Substitutions in a minibinder designed against a Lentzea DUF3558 domain-containing protein

The target was a DUF3558 domain-containing protein from Lentzea, possibly a single domain of it, with the sequence: MAFATVVSGCSAEVAGQANAPAESGLDLSKFADDPCRLFTGEELNSQDEFNTPKLKDTSQGPACFWDPKAMTRPAYLITFSTKETFEELKKKARKGETFRETMVAGHPAFVSNIGDGQGTCDTTISASGGDAVEVRITTNFRAEPEYPIACDLSEKLAGRVVEKLKA

The starting minibinder had the sequence: MSDGTIRVRVRVTINEDRALVEVDATTPDGEEYVHHVEPRPGDTVTVELPEEVFGQDRVVEVDVPAVGDVRETTDFTIPLN

Computed backbone of the complex, before any changes:
Amino acid sequence: MAFATVVSGCSAEVAGQANAPAESGLDLSKFADDPCRLFTGEELNSQDEFNTPKLKDTSQGPACFWDPKAMTRPAYLITFSTKETFEELKKKARKGETFRETMVAGHPAFVSNIGDGQGTCDTTISASGGDAVEVRITTNFRAEPEYPIACDLSEKLAGRVVEKLKA
Amino acid sequence: MSDGTIRVRVRVTINEDRALVEVDATTPDGEEYVHHVEPRPGDTVTVELPEEVFGQDRVVEVDVPAVGDVRETTDFTIPLN
Repeated sequence: MAFATVVSGCSAEVAGQANAPAESGLDLSKFADDPCRLFTGEELNSQDEFNTPKLKDTSQGPACFWDPKAMTRPAYLITFSTKETFEELKKKARKGETFRETMVAGHPAFVSNIGDGQGTCDTTISASGGDAVEVRITTNFRAEPEYPIACDLSEKLAGRVVEKLKA
Repeated sequence: MSDGTIRVRVRVTINEDRALVEVDATTPDGEEYVHHVEPRPGDTVTVELPEEVFGQDRVVEVDVPAVGDVRETTDFTIPLN
């Protein structure tokens, strides 16, 4: 059986697999244009109460707003950006005072704010097809512990968004 | 209340086609409320200061410049009563 061992390395010139596999792009279609389905208010922060989440149309795409009943607590806004691409959003965001590139659970992302990121900040995650998900946290009282760490909180929530999109 | 005034600082930052308006209001007792909004350059923004903190509905109106690359700060006061 001399021929049984000959093989075959030659046929495995596997083009297209020369690199380690990239993460698949995040698929937003699971939530059907409704980012309000990503979380209940309790899932966002179990120690807070929220008004009914509001689905909004924005210039970037559909968004959900979780407004806390207690005005000292953070509000959350998550946007499925289907009308501007991740790269377009990044190009604009680089001009802001606060900007850094990062990875969120293996997906390209950036943290940004036009200003200093105190009290409000976004983390934006690359999605399939050049789309993006923007995750914004806003808090309105300087004395609250979340105020100076809004950027870190938005990045942490972005990781939870990725978990929900992959689940 | 000693002075009985609300101190307000409005900061406007415009970077090409994006704007940020911050309205920072402080009670005589030192409680600070900061509202952030991202309007379009050239908009007029109306910010309601919450009655729960400031004793009645109070409104700050901000005209956002239409030109790019703006960083402006305006300070003023509102009587508490």

All structures and effects on binding described here were predicted by computation, and none was measured.

1. Carrying E38D, the binder was predicted to be much weaker than the starting design. E38, in a binder loop, had rested against the target's I114 and formed a salt bridge with its R136. Aspartate keeps the charge on a side chain one carbon shorter, so reduced reach may have mattered. This candidate could not be placed reliably on the target, however, and its contacts remained unknown.

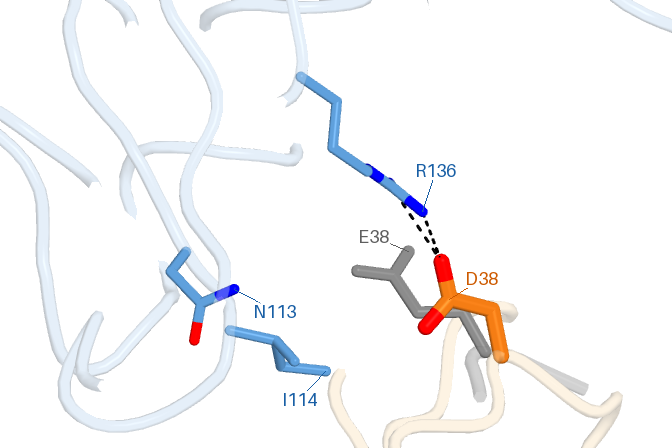
E38D is shown near the target's N113, I114 and R136, with the old side chain in gray, the new one in orange and target residues in blue. The close-ups each come from a single predicted structure, whose polar contacts are dashed; the text goes by what most predictions agree on, which may be fewer bonds.

2. The E31D variant was predicted to be about as able to bind the target as the starting design, and was set aside. E31, in the binder's third strand, had lain against the target's F141, whereas D31 made no lasting contact. Elsewhere, the backbone of binder V34 gained a hydrogen bond to target N140, and binder D17 lost its salt bridge to target K92. Either these changes offset one another or the contact with F141 was worth little.

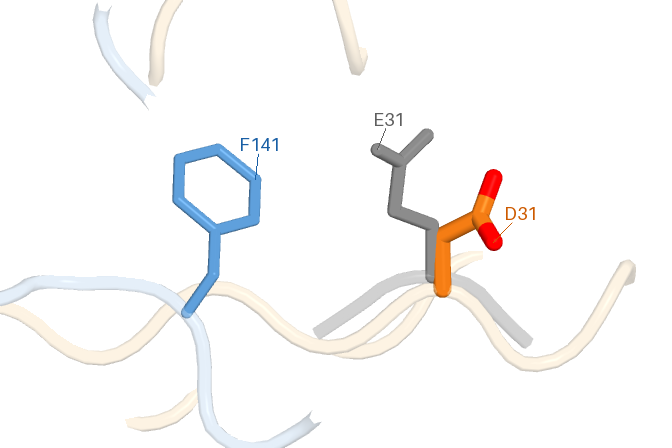
E31D is shown with the target's F141.

3. Applied to the starting design, E16K was predicted to be highly detrimental to binding. The binder's loop residue E16 had formed a salt bridge with K95, in a target helix. No dependable model of the new complex emerged, but the substitution would have brought one positive charge up to another, making repulsion a plausible cause.

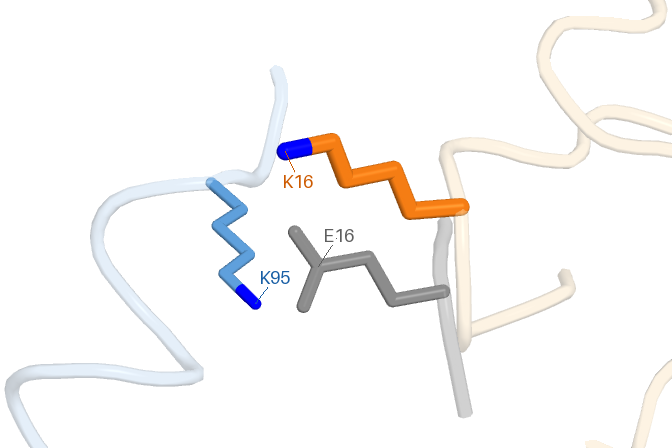
E16K is shown with the target's K95.

4. For this binder, L20V was expected to hinder binding severely. L20, in the binder's second strand, had made hydrophobic contact with I114, in a target loop. Valine is also nonpolar, but it is shorter and branches closer to the backbone, so it may have failed to cover I114. This remained an inference, since the candidate's position on the target was uncertain.

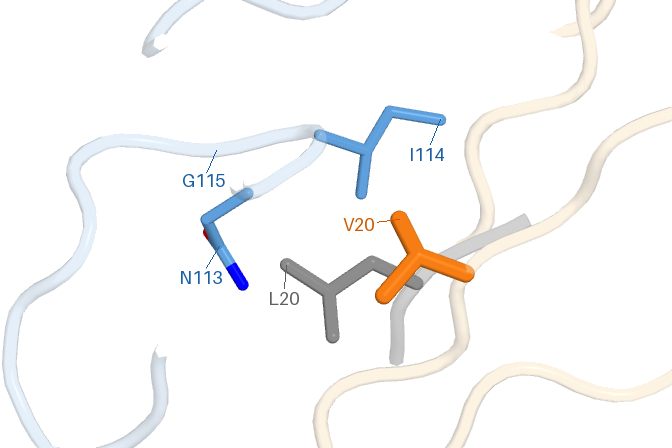
L20V is shown beside the target's N113, I114 and G115.

5. With V70G, the binder was modelled as binding the target more avidly, and this candidate became the running best. Position 70 lay in the binder's sixth strand, and neither valine nor glycine engaged the target consistently. The only contact that changed was a loss, as binder V34 no longer lay against target R142. The contacts therefore did not explain the gain, although glycine may have altered the flexibility of the strand.

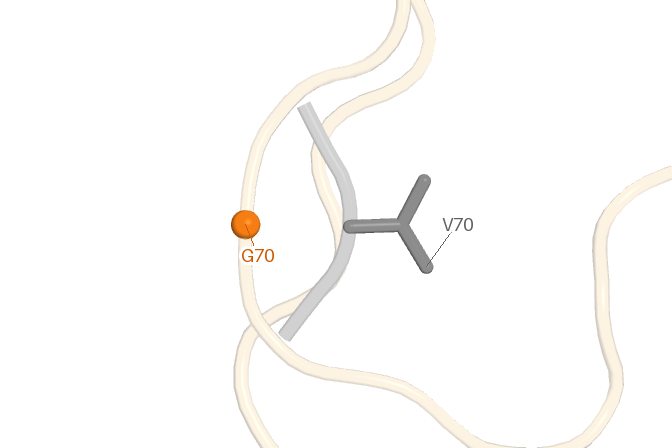
V70G is shown alone, with no target residue close enough to be drawn.

6. Carrying E16D, the binder was predicted to be stronger than the running best, and the substitution was kept alongside V70G. Binder E16 had both leaned on the target's K95 and paired with its charge, while D16 retained only the salt bridge. Unlike lysine, aspartate preserved the charge complementarity. Its shorter side chain might have been cheaper to hold in place, but no new contact accounted for the improvement.

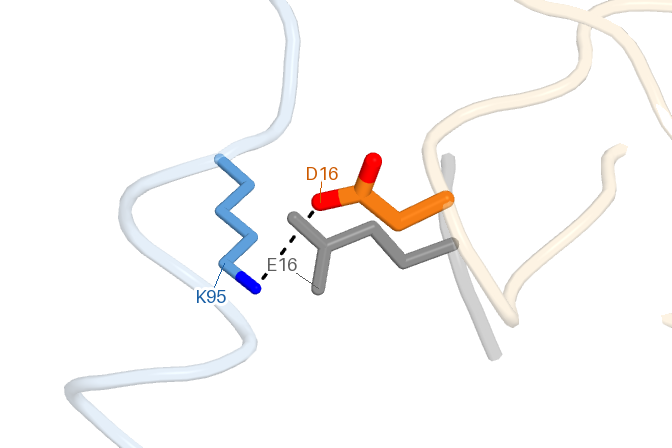
E16D is shown with the target's K95.

7. The E38D variant, now built on V70G+E16D, was predicted to be far less able to bind the target, and was discarded. Binder D38 kept the salt bridge to the target's R136 but lost the contact that E38 had made with I114. A backbone-to-backbone hydrogen bond between binder E32 and target R142 also disappeared. In this background, the shorter side chain seemed to unsettle the interface beyond its own position.

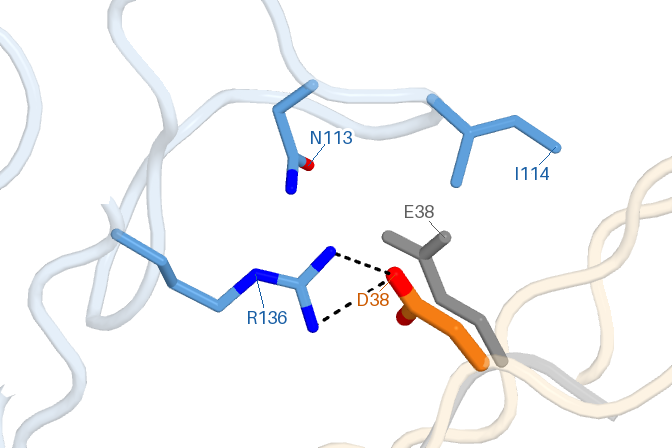
E38D is shown with the target's N113, I114 and R136.

8. Applied to the same running best, L20V was predicted to be strongly detrimental to binding. Binder L20 had still been resting on the target's I114, and with valine the complex again could not be modelled with confidence. The same result in two backgrounds suggested that the length or shape of leucine mattered here, beyond its hydrophobicity.

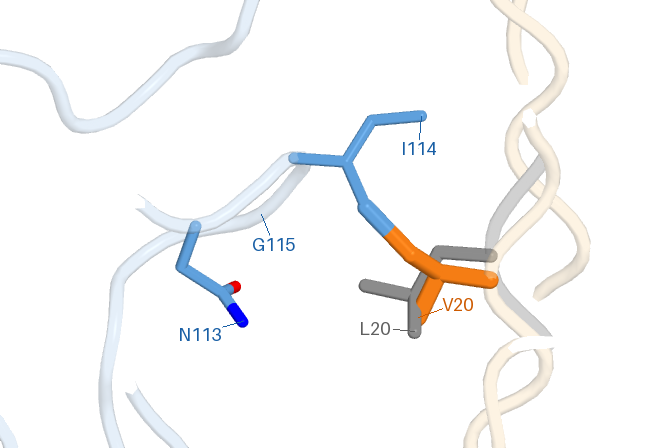
L20V is shown next to the target's N113, I114 and G115.

9. For this binder, T13I+N15V was expected to help binding, and the candidate became the running best. Both positions lay in the binder's first strand. I13 met the target's I114, as T13 had, but with a wholly nonpolar side chain. V15 stayed against target K95 while giving up the hydrogen bond that N15 had made to its backbone. Elsewhere, binder R18 gained contact with target K92, and binder V34 gained a backbone hydrogen bond to N140 and returned to R142. Binder E22 no longer sat near the like-charged target D116, while binder H36 lost its hydrogen bond to the Q118 backbone and its contact with Y147. Better nonpolar packing and relief of repulsion were both plausible causes, and neither substitution could be credited alone.

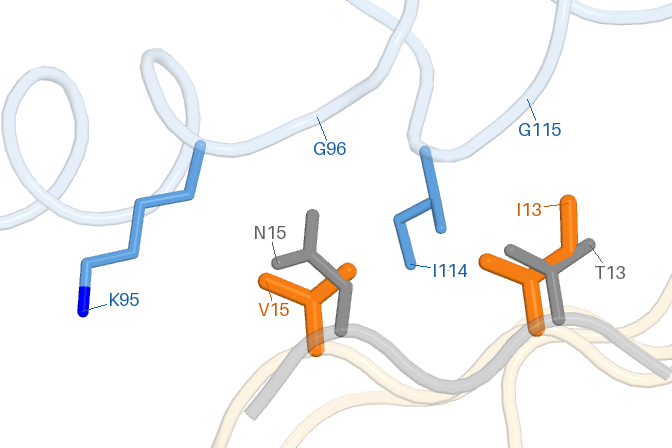
T13I+N15V is shown with the target's K95, G96, I114 and G115.

10. With E38D added to this new running best, the binder was predicted to bind much as before, and the substitution was not kept. Once more, binder D38 held the salt bridge to target R136 and lost touch with I114, but this time no other contact was lost. The presence of I13 and V15 may have made the interface less dependent on the reach of glutamate.

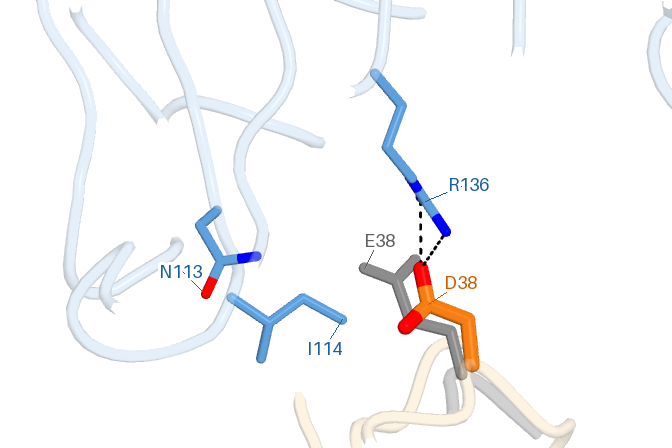
E38D is shown near the target's N113, I114 and R136.

11. Carrying E31V, the binder was predicted to differ little from the running best, which stayed in place. Binder E31 had by now only grazed the target's F141, and V31 made fuller contact with it. A nonpolar side chain would ordinarily suit an aromatic neighbor. Yet neither adding this contact nor removing it with aspartate had made an appreciable difference, which suggested that position 31 was peripheral.

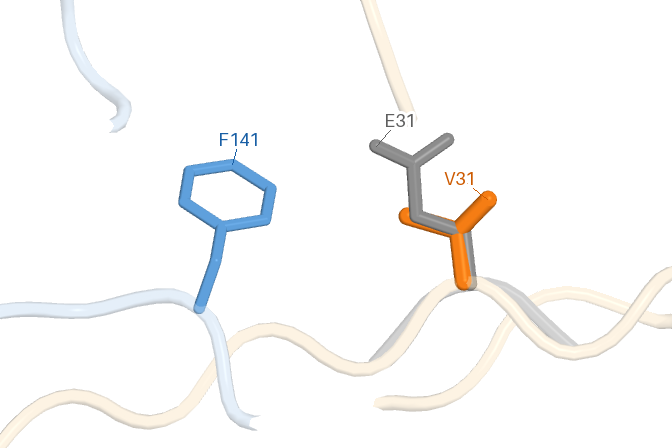
E31V is shown with the target's F141.

12. The I14V+E38D variant was predicted to be just as able to bind the target as the running best, and was not adopted. Position 14, in the binder's first strand, had no persistent target contact as either isoleucine or valine. Binder D38 again paired with target R136 without reaching I114. Since E38D alone had been neutral in this background, I14V appeared to have little effect of its own.

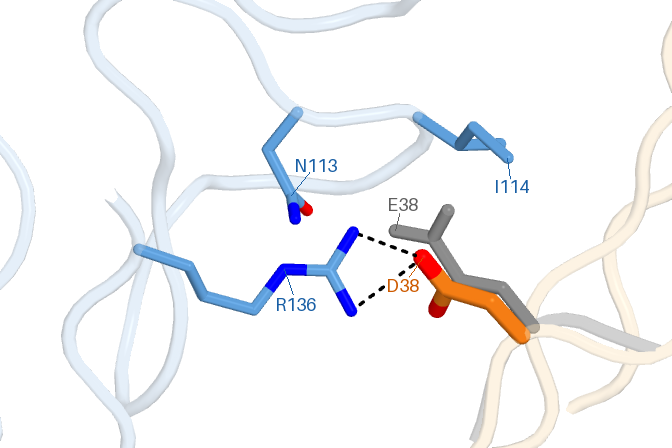
E38D, from the I14V+E38D candidate, is shown with the target's N113, I114 and R136.

13. Applied to the running best, E38K was predicted to be very detrimental to binding. Binder K38 found a salt bridge with the target's D122, but it also lay against R136, placing a like charge where E38 had supplied an opposite one. Contact with target I114 was lost both at position 38 and at binder R18. Because this background had tolerated aspartate, the charge reversal was the likelier cause, and the new salt bridge apparently could not compensate.

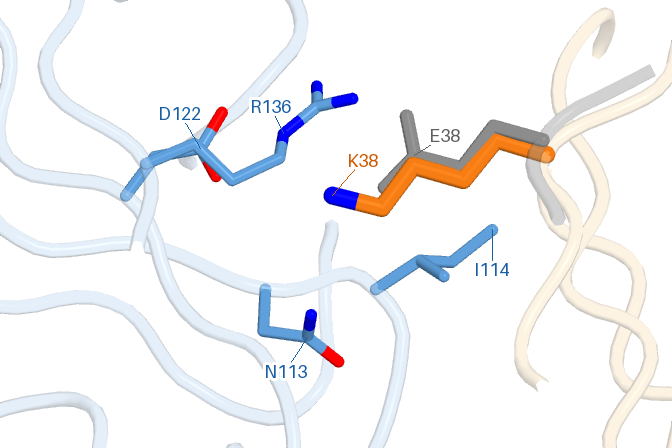
E38K is shown with the target's N113, I114, D122 and R136.

14. For this binder, R11K was computed to be essentially binding-neutral, and arginine was retained. R11, in the binder's first strand, had only brushed the target's D116, and K11 made no sustained contact. The substitution conserved the positive charge and removed a marginal interaction, so there was probably little to lose.

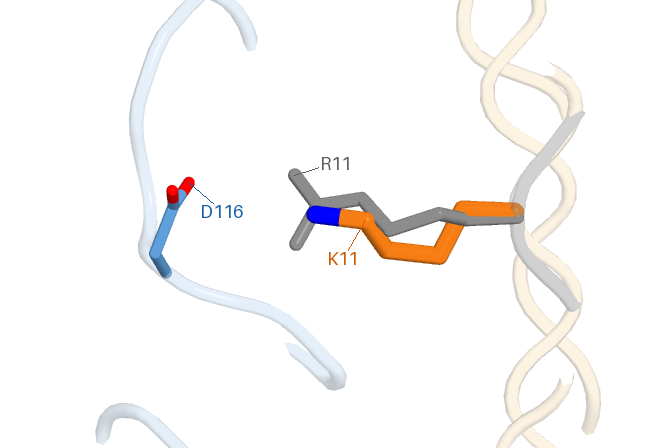
R11K is shown with the target's D116.

15. With D16Q, the binder was expected to bind the target about as before, and the running best was unchanged. In this background, binder D16 had both touched the target's K95 and formed a salt bridge with it. Q16 kept the contact without the charge pairing. The salt bridge thus seemed dispensable by this stage, and the earlier harm from lysine more likely reflected repulsion than the mere loss of an acid.

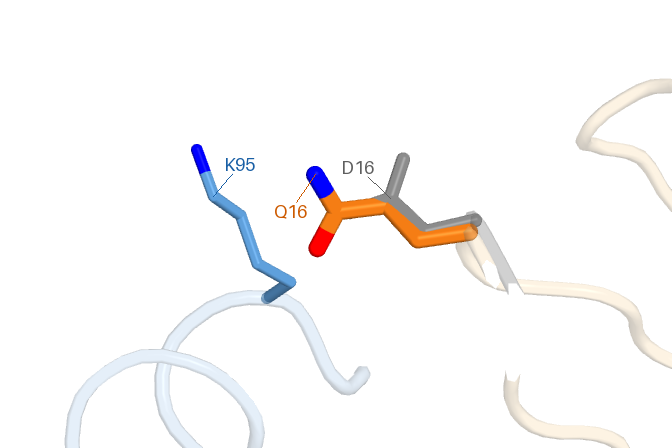
D16Q is shown with the target's K95.

16. Carrying E38D+T73V, the binder was predicted to be no stronger or weaker than the running best, and neither substitution was carried forward. Binder D38 once again kept the salt bridge to target R136 and gave up I114. Position 73, in the binder's sixth strand, stayed clear of lasting target contact as either threonine or valine. The result matched that of E38D alone in this background, implying that the threonine hydroxyl mattered little.

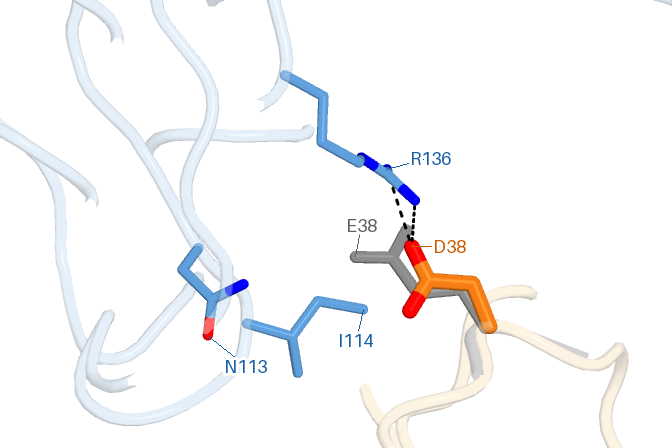
E38D, from the E38D+T73V candidate, is shown with the target's N113, I114 and R136.

17. The V53Y variant was predicted to bind about as well as the running best, and was not retained. V53, in a binder loop, had rested on the target's F141, and the larger Y53 touched both F141 and M71. An aromatic ring is a reasonable partner for these nonpolar side chains, and the contacts did not explain why the broader coverage brought no gain.

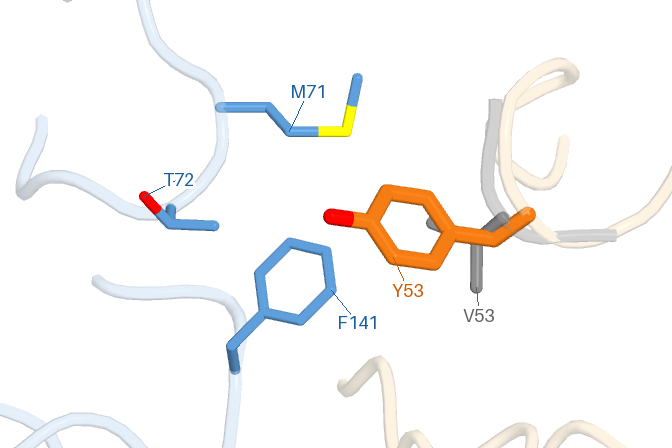
V53Y is shown with the target's M71, T72 and F141.

The best design overall was candidate 9, which carried T13I+N15V+E16D+V70G. It was predicted to bind far better than the starting design, and its interface was modelled with confidence. Its sequence was: MSDGTIRVRVRVIIVDDRALVEVDATTPDGEEYVHHVEPRPGDTVTVELPEEVFGQDRVVEVDVPAVGDGRETTDFTIPLN

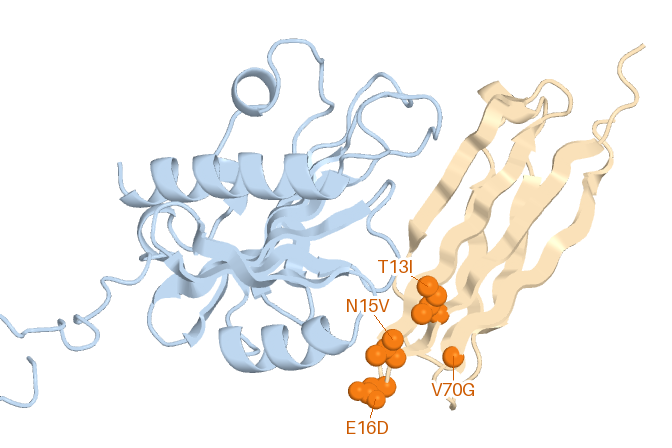
The whole final complex is shown with the target in pale blue, the binder in pale orange and the side chains that differ from the start as orange spheres.

Taken together, the predictions favored nonpolar coverage of the target's I114, with leucine at binder position 20 and further contact from I13, R18 and E38. They favored I13 and V15 as a pair, the latter against target K95. Binder position 38 was best served by an acid facing target R136, and glutamate was the safer choice because aspartate was tolerated only once T13I+N15V was present. At binder position 16, beside K95, aspartate was preferred to glutamate, and neutral glutamine served as well in the final background. Glycine was favored at binder position 70, for reasons the contacts did not reveal.

The final model also joined the backbones of binder E32 and V34 to target R142 and N140, with binder Y33 against F141 and H36 against G119 and T120. Salt bridges linked binder D17 to K92, D24 and E32 to R142, and R71 to E97, although none of these binder residues was varied. Extra contact with the target's F141 or M71 brought no predicted benefit. The changes the predictions most consistently disfavored were lysine at binder positions 16 or 38, opposite the target's own positive charges, and shortening L20 to valine.